# Designing a minibinder for a Vibrio DUF2249 protein

The target was a DUF2249 domain-containing protein from Vibrio.

Target sequence: MVNVTYLDVSELEPPQPMREICNTLATMSKGTVLHVFHRREPVPLYDMLREKYAFQHQQLQESCHHIYIWHLGDVKCEHYVRTALHANDRT

Starting binder: MARRLSARERAYLERLERLARRIVRLAIREVGGLSPEDFEDDEFMDRVFDRMWRIYDRVSRDMPPDDREDLSAFAIGLQFEWRRRR

A model of the two together, with the target as the first chain:
Amino acid sequence: MVNVTYLDVSELEPPQPMREICNTLATMSKGTVLHVFHRREPVPLYDMLREKYAFQHQQLQESCHHIYIWHLGDVKCEHYVRTALHANDRT
Amino acid sequence: MARRLSARERAYLERLERLARRIVRLAIREVGGLSPEDFEDDEFMDRVFDRMWRIYDRVSRDMPPDDREDLSAFAIGLQFEWRRRR
Repeated sequence: MVNVTYLDVSELEPPQPMREICNTLATMSKGTVLHVFHRREPVPLYDMLREKYAFQHQQLQESCHHIYIWHLGDVKCEHYVRTALHANDRT
Repeated sequence: MARRLSARERAYLERLERLARRIVRLAIREVGGLSPEDFEDDEFMDRVFDRMWRIYDRVSRDMPPDDREDLSAFAIGLQFEWRRRR
């Protein structure tokens, strides 16, 4: 139902984290959530995303950041992400 | 979601954004765009952005990793904006 693409950029050197994220988004269909693993919060990325994508950030540890990105208005993807965030909180 | 940025943080990010814009302009000059039709050609613009990333590597190689990351986010934003407007 919801497809999840996992992208771990936490060990890549700049500019590869941003390039990988954006290259993936360029071909991402509706019904897919991009789940990014990053060593920091990519704050400058958010303004670029706001027109076409929804996103949610969760910091699990100091250098463990999760970013979920999906097409704006995709309610199934939004529900998936909300459920995933609650599951992480339970641990 | 995003925390408020201090005036110092905002000025710093604005400086990086200006640097990213200069990098793109230099890439255009080096590739040799001379007419408006060039900017509608996907192959030409691919060459511009490939050159932009090479210039980025040269300019940013002595910068701390967090600074390089923020600069790269502004650079990719310009590339993404170009694709959106087409």

All structures and binding effects described here were computed, not measured.

1. The first candidate put lysine in place of Glu17, in the binder's first helix, and was predicted to improve binding. Neither side chain touched the target steadily, so direct contacts did not explain the gain. Elsewhere, binder Glu69 began packing against target His38, and binder Arg84 against target Lys52. This candidate became the template.

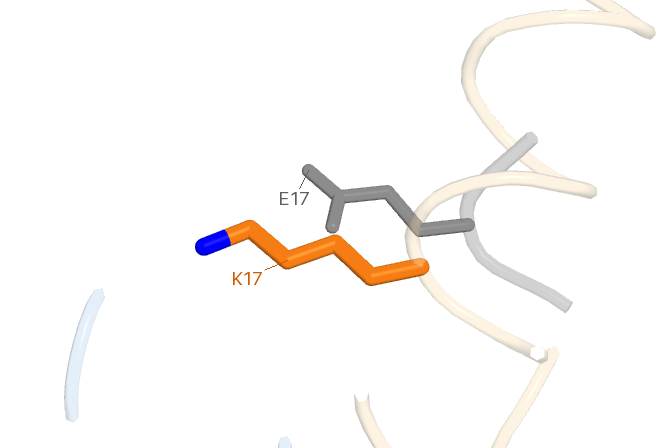
Lysine (orange) in place of Glu17 (gray); target residues, blue in these close-ups, are too distant to appear here. Dashes in these pictures mark polar contacts in a single prediction; only those that persist from model to model count as bonds in the text.

2. Tryptophan in place of Asp66, in the binder's fourth helix, brought a predicted loss. Aspartate had formed a salt bridge with target Arg40. The large ring reached target Pro14, His38, Arg39 and Arg40, but binder Arg68 came away from Pro14. The added bulk may have disturbed its neighbors more than it helped.

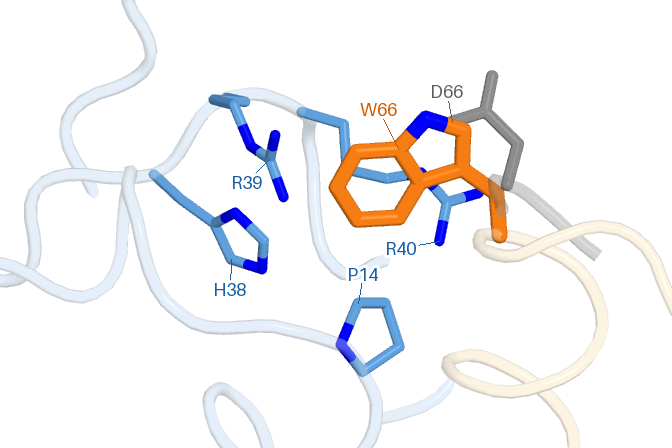
Tryptophan in place of Asp66, with target Pro14, His38, Arg39 and Arg40.

3. Leucine in place of Ala73, further along that helix, was predicted to be tolerated, leaving binding about the same. It kept alanine's contacts with target Met18 and Pro44 and added Leu45. This hydrophobic patch apparently had room for leucine without rewarding it, and the template kept alanine.

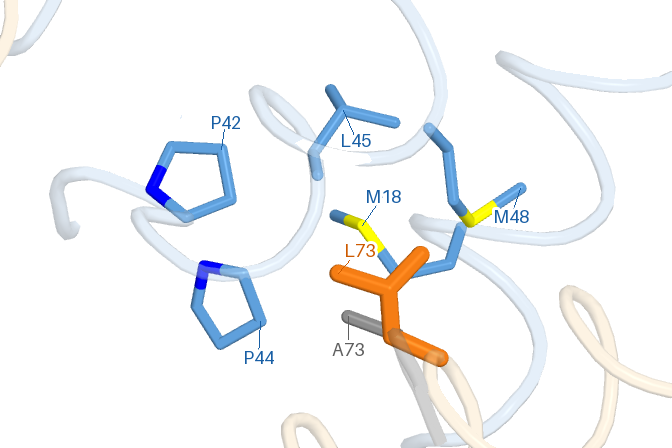
Leucine in place of Ala73, with target Met18, Pro42, Pro44, Leu45 and Met48.

4. With alanine in place of Glu69, also in the fourth helix, the predicted loss was large. Glutamate had hydrogen-bonded to target His38 while lying against Pro14, Met18 and Arg40. Without it, the binder could not be placed on the target with confidence, suggesting that this side chain was an anchor.

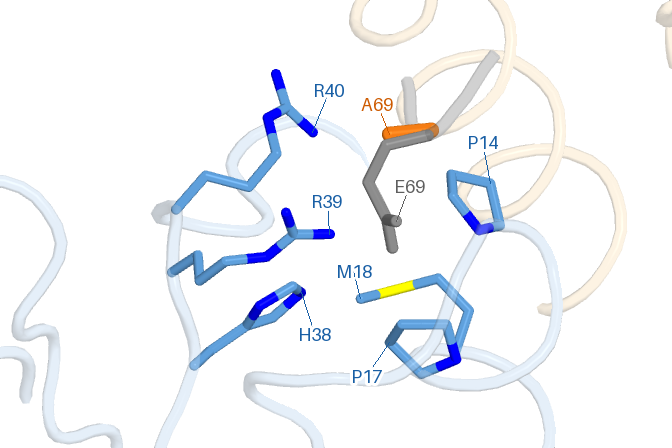
Alanine in place of Glu69, with target Pro14, Pro17, Met18, His38, Arg39 and Arg40.

5. Next door, histidine in place of Arg68 underperformed in silico. Arginine had rested on target Pro14 and hydrogen-bonded to its backbone. Histidine kept only the packing, and binder Glu69 no longer packed against target His38. The stiff ring may have unsettled that neighboring anchor.

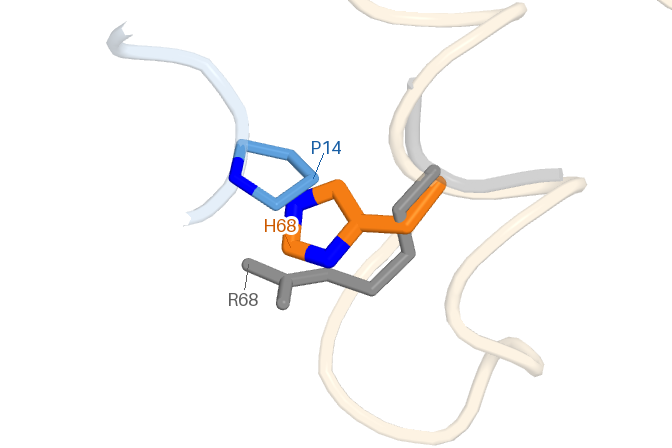
Histidine in place of Arg68, with target Pro14.

6. Alanine in place of Ile76, in the fourth helix, was predicted to be strongly advantageous. Isoleucine had touched Met18, Arg19 and Cys22 on a target helix, and alanine gave up only Arg19. Meanwhile, binder Ala73 reached target Leu45, Phe80 reached Ala26, and Glu81 reached Met48. Removing bulk probably let the binder's helix settle more snugly. This became the new template.

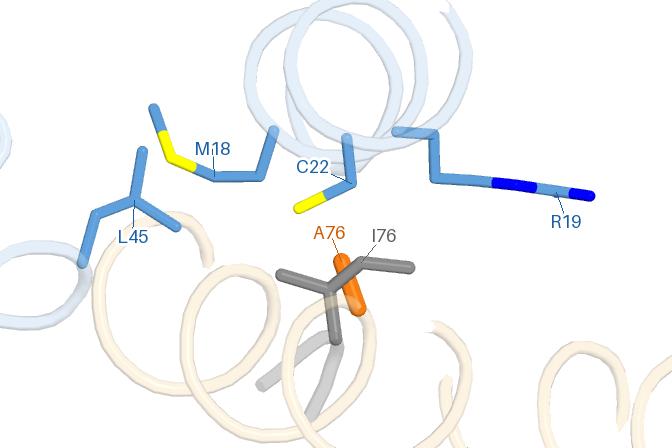
Alanine in place of Ile76, with target Met18, Arg19, Cys22 and Leu45.

7. Arginine in place of the new Ala76 was predicted to impair binding severely. It still touched target Met18 and Cys22, but brought a positive charge close to Arg19. Binder Lys17 gained a salt bridge with target Asp47, yet binder Trp53 left Arg19, and Glu69 stopped packing on Met18 and His38. Crowding and charge repulsion probably both contributed.

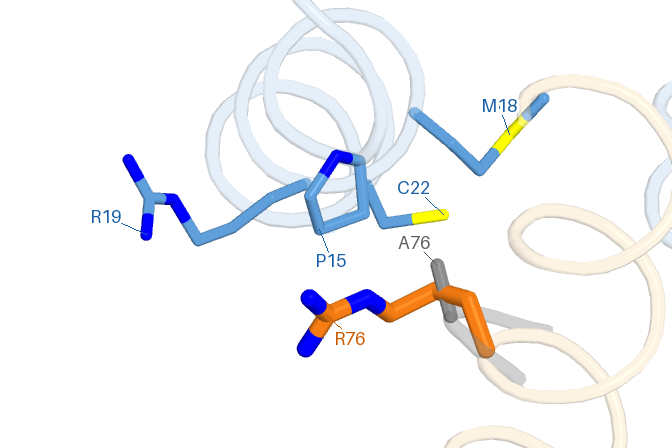
Arginine in place of Ala76, with target Pro15, Met18, Arg19 and Cys22.

8. In the binder's third helix, aspartate in place of Trp53 produced a large predicted loss. Tryptophan had covered target Pro15 and Arg19. Aspartate made a salt bridge with Arg19 but abandoned Pro15, while binder Ala73 and Ala76 lost target Leu45 and Cys22, respectively. A charge pair seemed a poor substitute for a broad ring lying against proline and arginine.

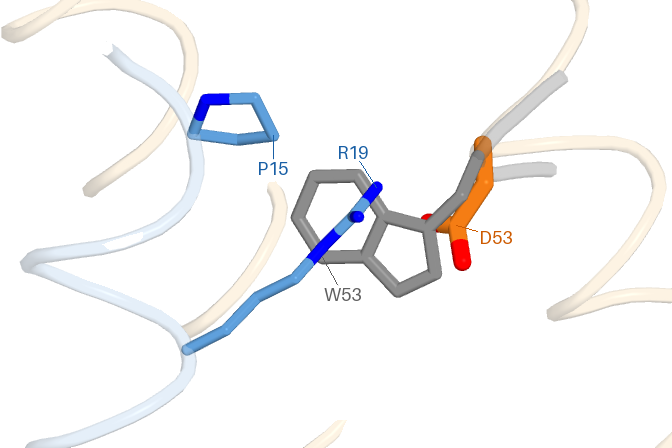
Aspartate in place of Trp53, with target Pro15 and Arg19.

9. Alanine in place of Arg68 made no real difference in silico. In this template, arginine formed a salt bridge with target Glu13 and touched Pro14, while alanine kept only the Pro14 contact. Arginine's polar interactions thus looked dispensable, and histidine's earlier loss was more likely a matter of shape. Arg68 stayed.

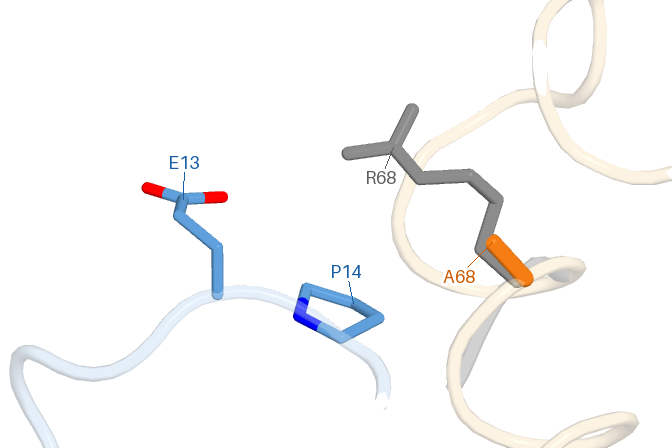
Alanine in place of Arg68, with target Glu13 and Pro14.

10. Histidine in place of Arg3, in the loop at the binder's start, was predicted to be neutral. Arginine had only grazed target Glu41 and Val43. Histidine hydrogen-bonded to the former and packed against the latter, while binder Ala73 lost target Leu45. These new peripheral contacts brought no net benefit, and the mutation was not kept.

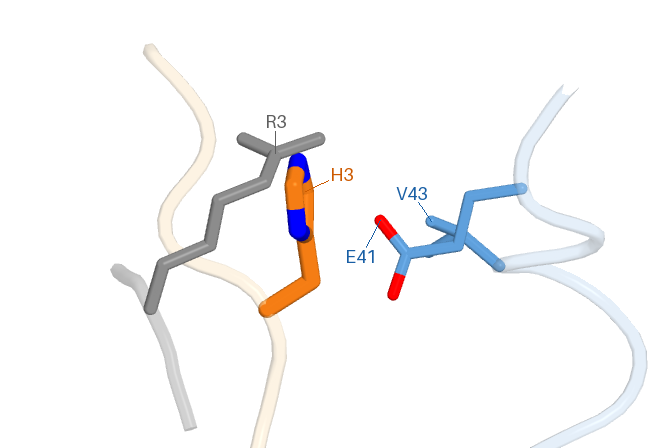
Histidine in place of Arg3, with target Glu41 and Val43.

11. Isoleucine in place of Leu13, in the binder's first helix, was predicted to be damaging. Leucine had brushed target Val43 and Pro44, whereas isoleucine made no lasting contact. Binder Ala73 also lost target Leu45, and Glu81 lost Met48. Isoleucine branches closer to the backbone, which may have shifted how the binder's helices sat together.

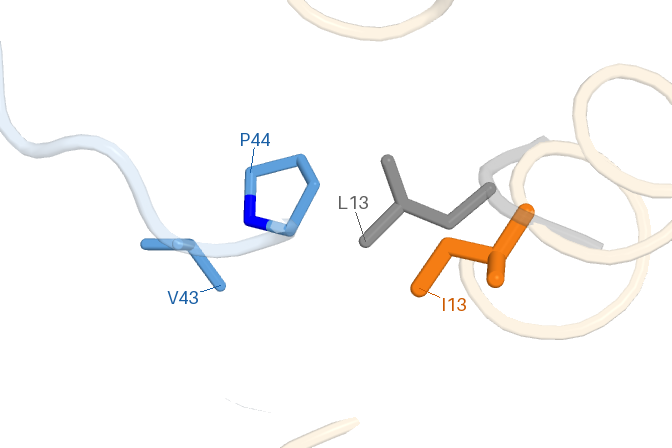
Isoleucine in place of Leu13, with target Val43 and Pro44.

12. Back in the fourth helix, alanine in place of Phe74 left predicted binding essentially unchanged. The ring had rested on target Pro44, and alanine only skimmed Pro44 and Met48. Binder Leu13 now packed against Pro44 and Lys17 paired with target Asp47, perhaps offsetting the hydrophobic contacts lost by Ala73, Ala76 and Phe80. The template retained phenylalanine.

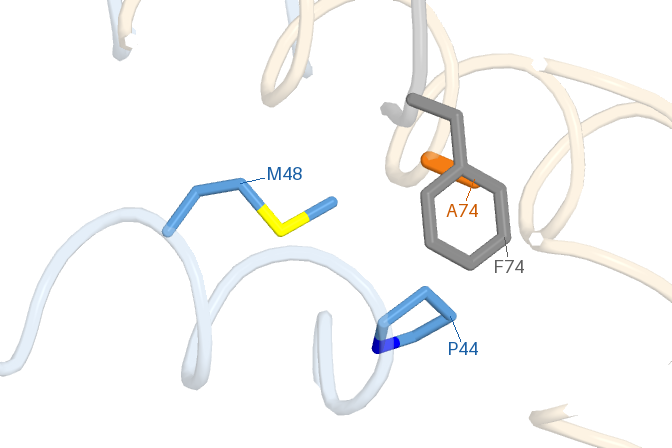
Alanine in place of Phe74, with target Pro44 and Met48.

13. Threonine in place of Met1 was predicted to be tolerated, with no appreciable change. Neither residue made steady contact with the target from the binder's tip, and the template stayed as it was.

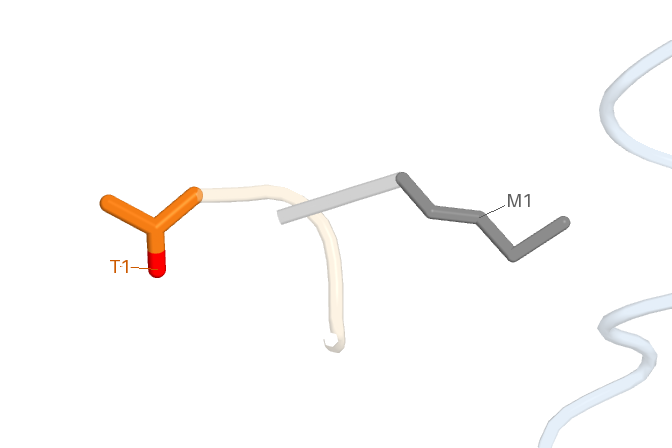
Threonine in place of Met1, with the old binder laid onto the new pose and no target residue near enough to draw.

14. A candidate with tryptophan in place of Phe74 underperformed the template in silico. The bigger ring extended from target Pro44 to Asp47 and Met48, while binder Phe80 lost its contact with Met48. Since alanine had been tolerated here, the position seemed to need little bulk, and tryptophan probably supplied too much.

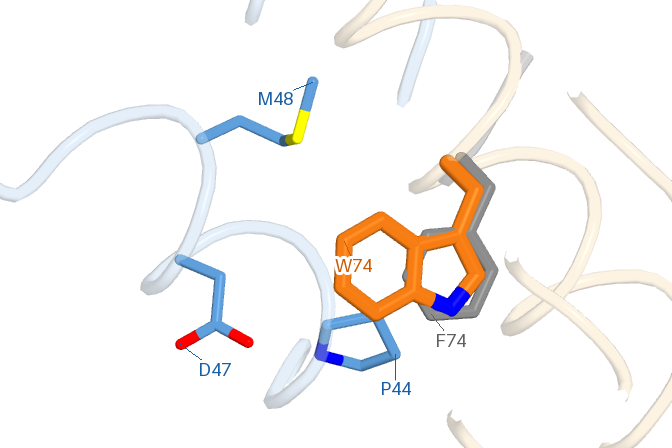
Tryptophan in place of Phe74, with target Pro44, Asp47 and Met48.

15. Leucine in place of Phe80, late in the fourth helix, gave a predicted gain. Phenylalanine had touched target Cys22, Leu25, Ala26, Met48 and Tyr53, and leucine kept Cys22, Leu25 and Ala26. Binder Leu13 now met target Pro44, Phe74 met Met48, and Lys17 formed a salt bridge with Asp47. Binder Glu81 left Met48, and an unfavorable approach of binder Arg84 to target Lys52 disappeared. The smaller hydrophobic side chain apparently allowed a better overall fit, and this candidate took over as the template.

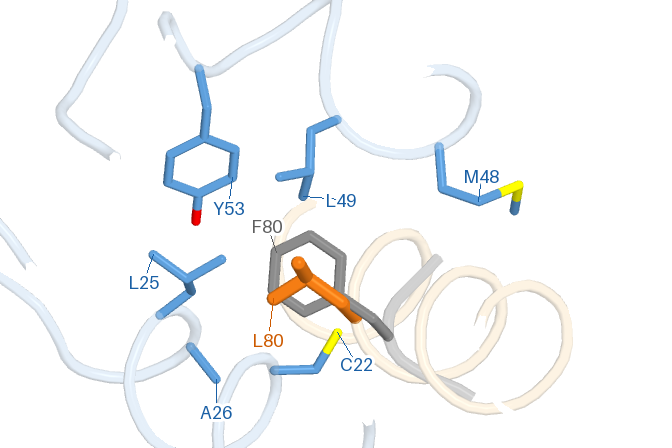
Leucine in place of Phe80, with target Cys22, Leu25, Ala26, Met48, Leu49 and Tyr53.

16. Tyrosine in place of the new Leu80 was predicted to impair binding. It lost target Cys22 but reached Leu49 and hydrogen-bonded to Tyr53. Binder Arg84 lost its own hydrogen bond to that target tyrosine, Arg83 left target Ala26, and Leu13 left Pro44. As with phenylalanine, an aromatic ring seemed to fit less well than leucine.

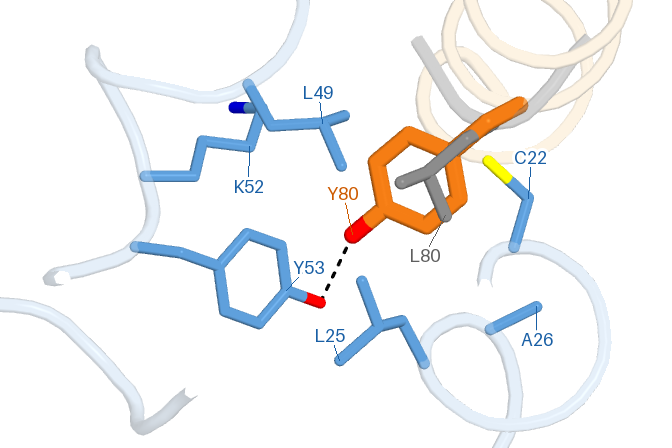
Tyrosine in place of Leu80, with target Cys22, Leu25, Ala26, Leu49, Lys52 and Tyr53.

17. Aspartate in place of Glu69 performed about as well as the template in silico. The shorter acid lost target Met18 but preserved the hydrogen bond to His38 and the salt bridge with Arg40. Given the result with alanine, the carboxylate appeared to matter more than side-chain length. Glutamate was retained.

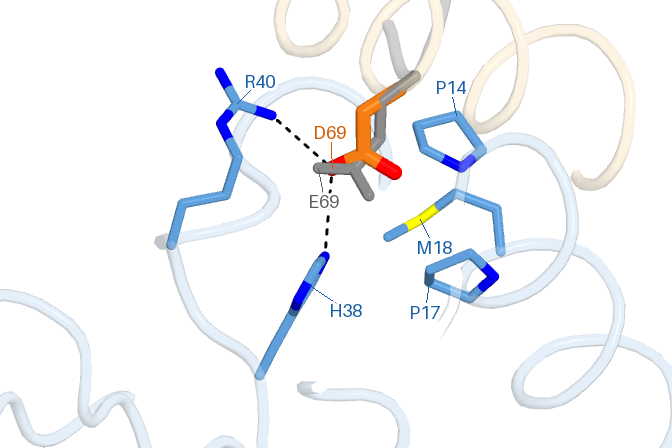
Aspartate in place of Glu69, with target Pro14, Pro17, Met18, His38 and Arg40.

18. Glutamate in place of Asp66 brought neither a predicted gain nor a loss, and was not adopted. It still lay against target Arg40 but lacked aspartate's salt bridge. That bridge may have been expendable because binder Glu69 and Asp70 also paired with Arg40, which would point to bulk as tryptophan's earlier problem.

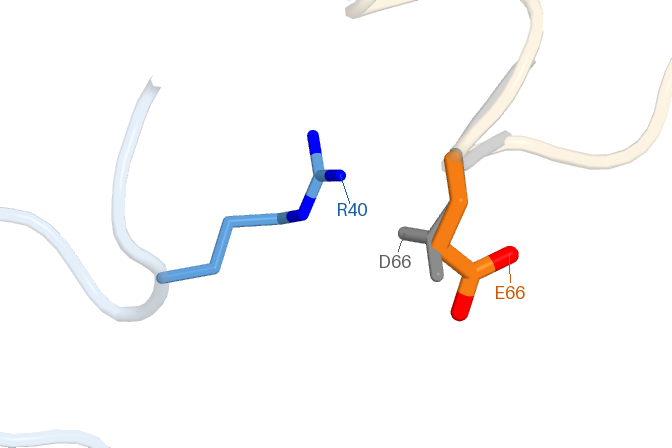
Glutamate in place of Asp66, with target Arg40.

19. Isoleucine in place of Ala73 was predicted to be severely damaging. It added target Pro42 and Met48 to alanine's contacts with Met18, Pro44 and Leu45. However, binder Lys17 lost its bridge to target Asp47, Asp66 stopped packing on Arg40, and Glu69 left Met18. Leucine had been tolerated in an earlier template, so isoleucine's branching near the backbone, or a snugger interface by this stage, may have been responsible.

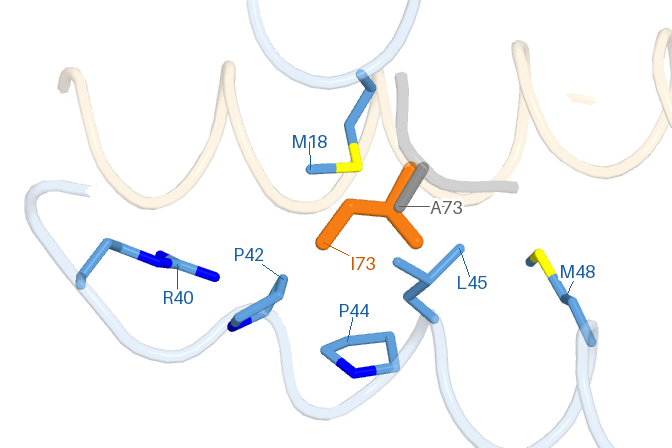
Isoleucine in place of Ala73, with target Met18, Arg40, Pro42, Pro44, Leu45 and Met48.

The best design overall was candidate 15, which combined lysine in place of Glu17, alanine in place of Ile76 and leucine in place of Phe80. It far outperformed the starting binder in silico, and its interface was predicted with confidence.

Final binder: MARRLSARERAYLERLKRLARRIVRLAIREVGGLSPEDFEDDEFMDRVFDRMWRIYDRVSRDMPPDDREDLSAFAAGLQLEWRRRR

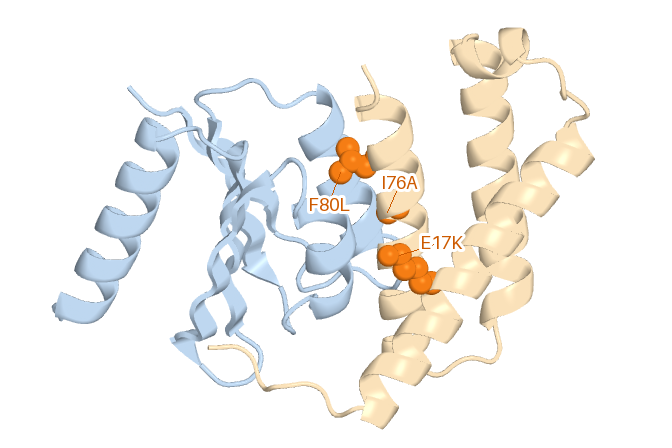
The final complex, with the target in pale blue, the binder in pale orange and the mutated side chains as orange spheres.

For this target, the predictions favored an interface carried mainly by the binder's fourth helix. It needed an acid at position 69, either glutamate or aspartate, facing target His38 and Arg40. Along the hydrophobic surface, compact side chains did well: alanine at 73 against target Met18, Pro44 and Leu45, alanine at 76 against Met18 and Cys22, and leucine at 80 against Cys22, Leu25 and Ala26. From the other helices, the predictions favored Trp53 over target Pro15 and Arg19, Leu13 beside Pro44, and Lys17, which paired with Asp47 in the final model.

The predictions disfavored stripping the acid from binder position 69 or trading Trp53 for a charge pair. They also argued against arginine at 76, isoleucine at 13, 73 or 76, histidine at 68, tryptophan at 66 or 74, and phenylalanine or tyrosine at 80. A side chain that touched more of the target often cost its neighbors their contacts, so the fit of the whole helix appeared to matter more than the reach of any one residue.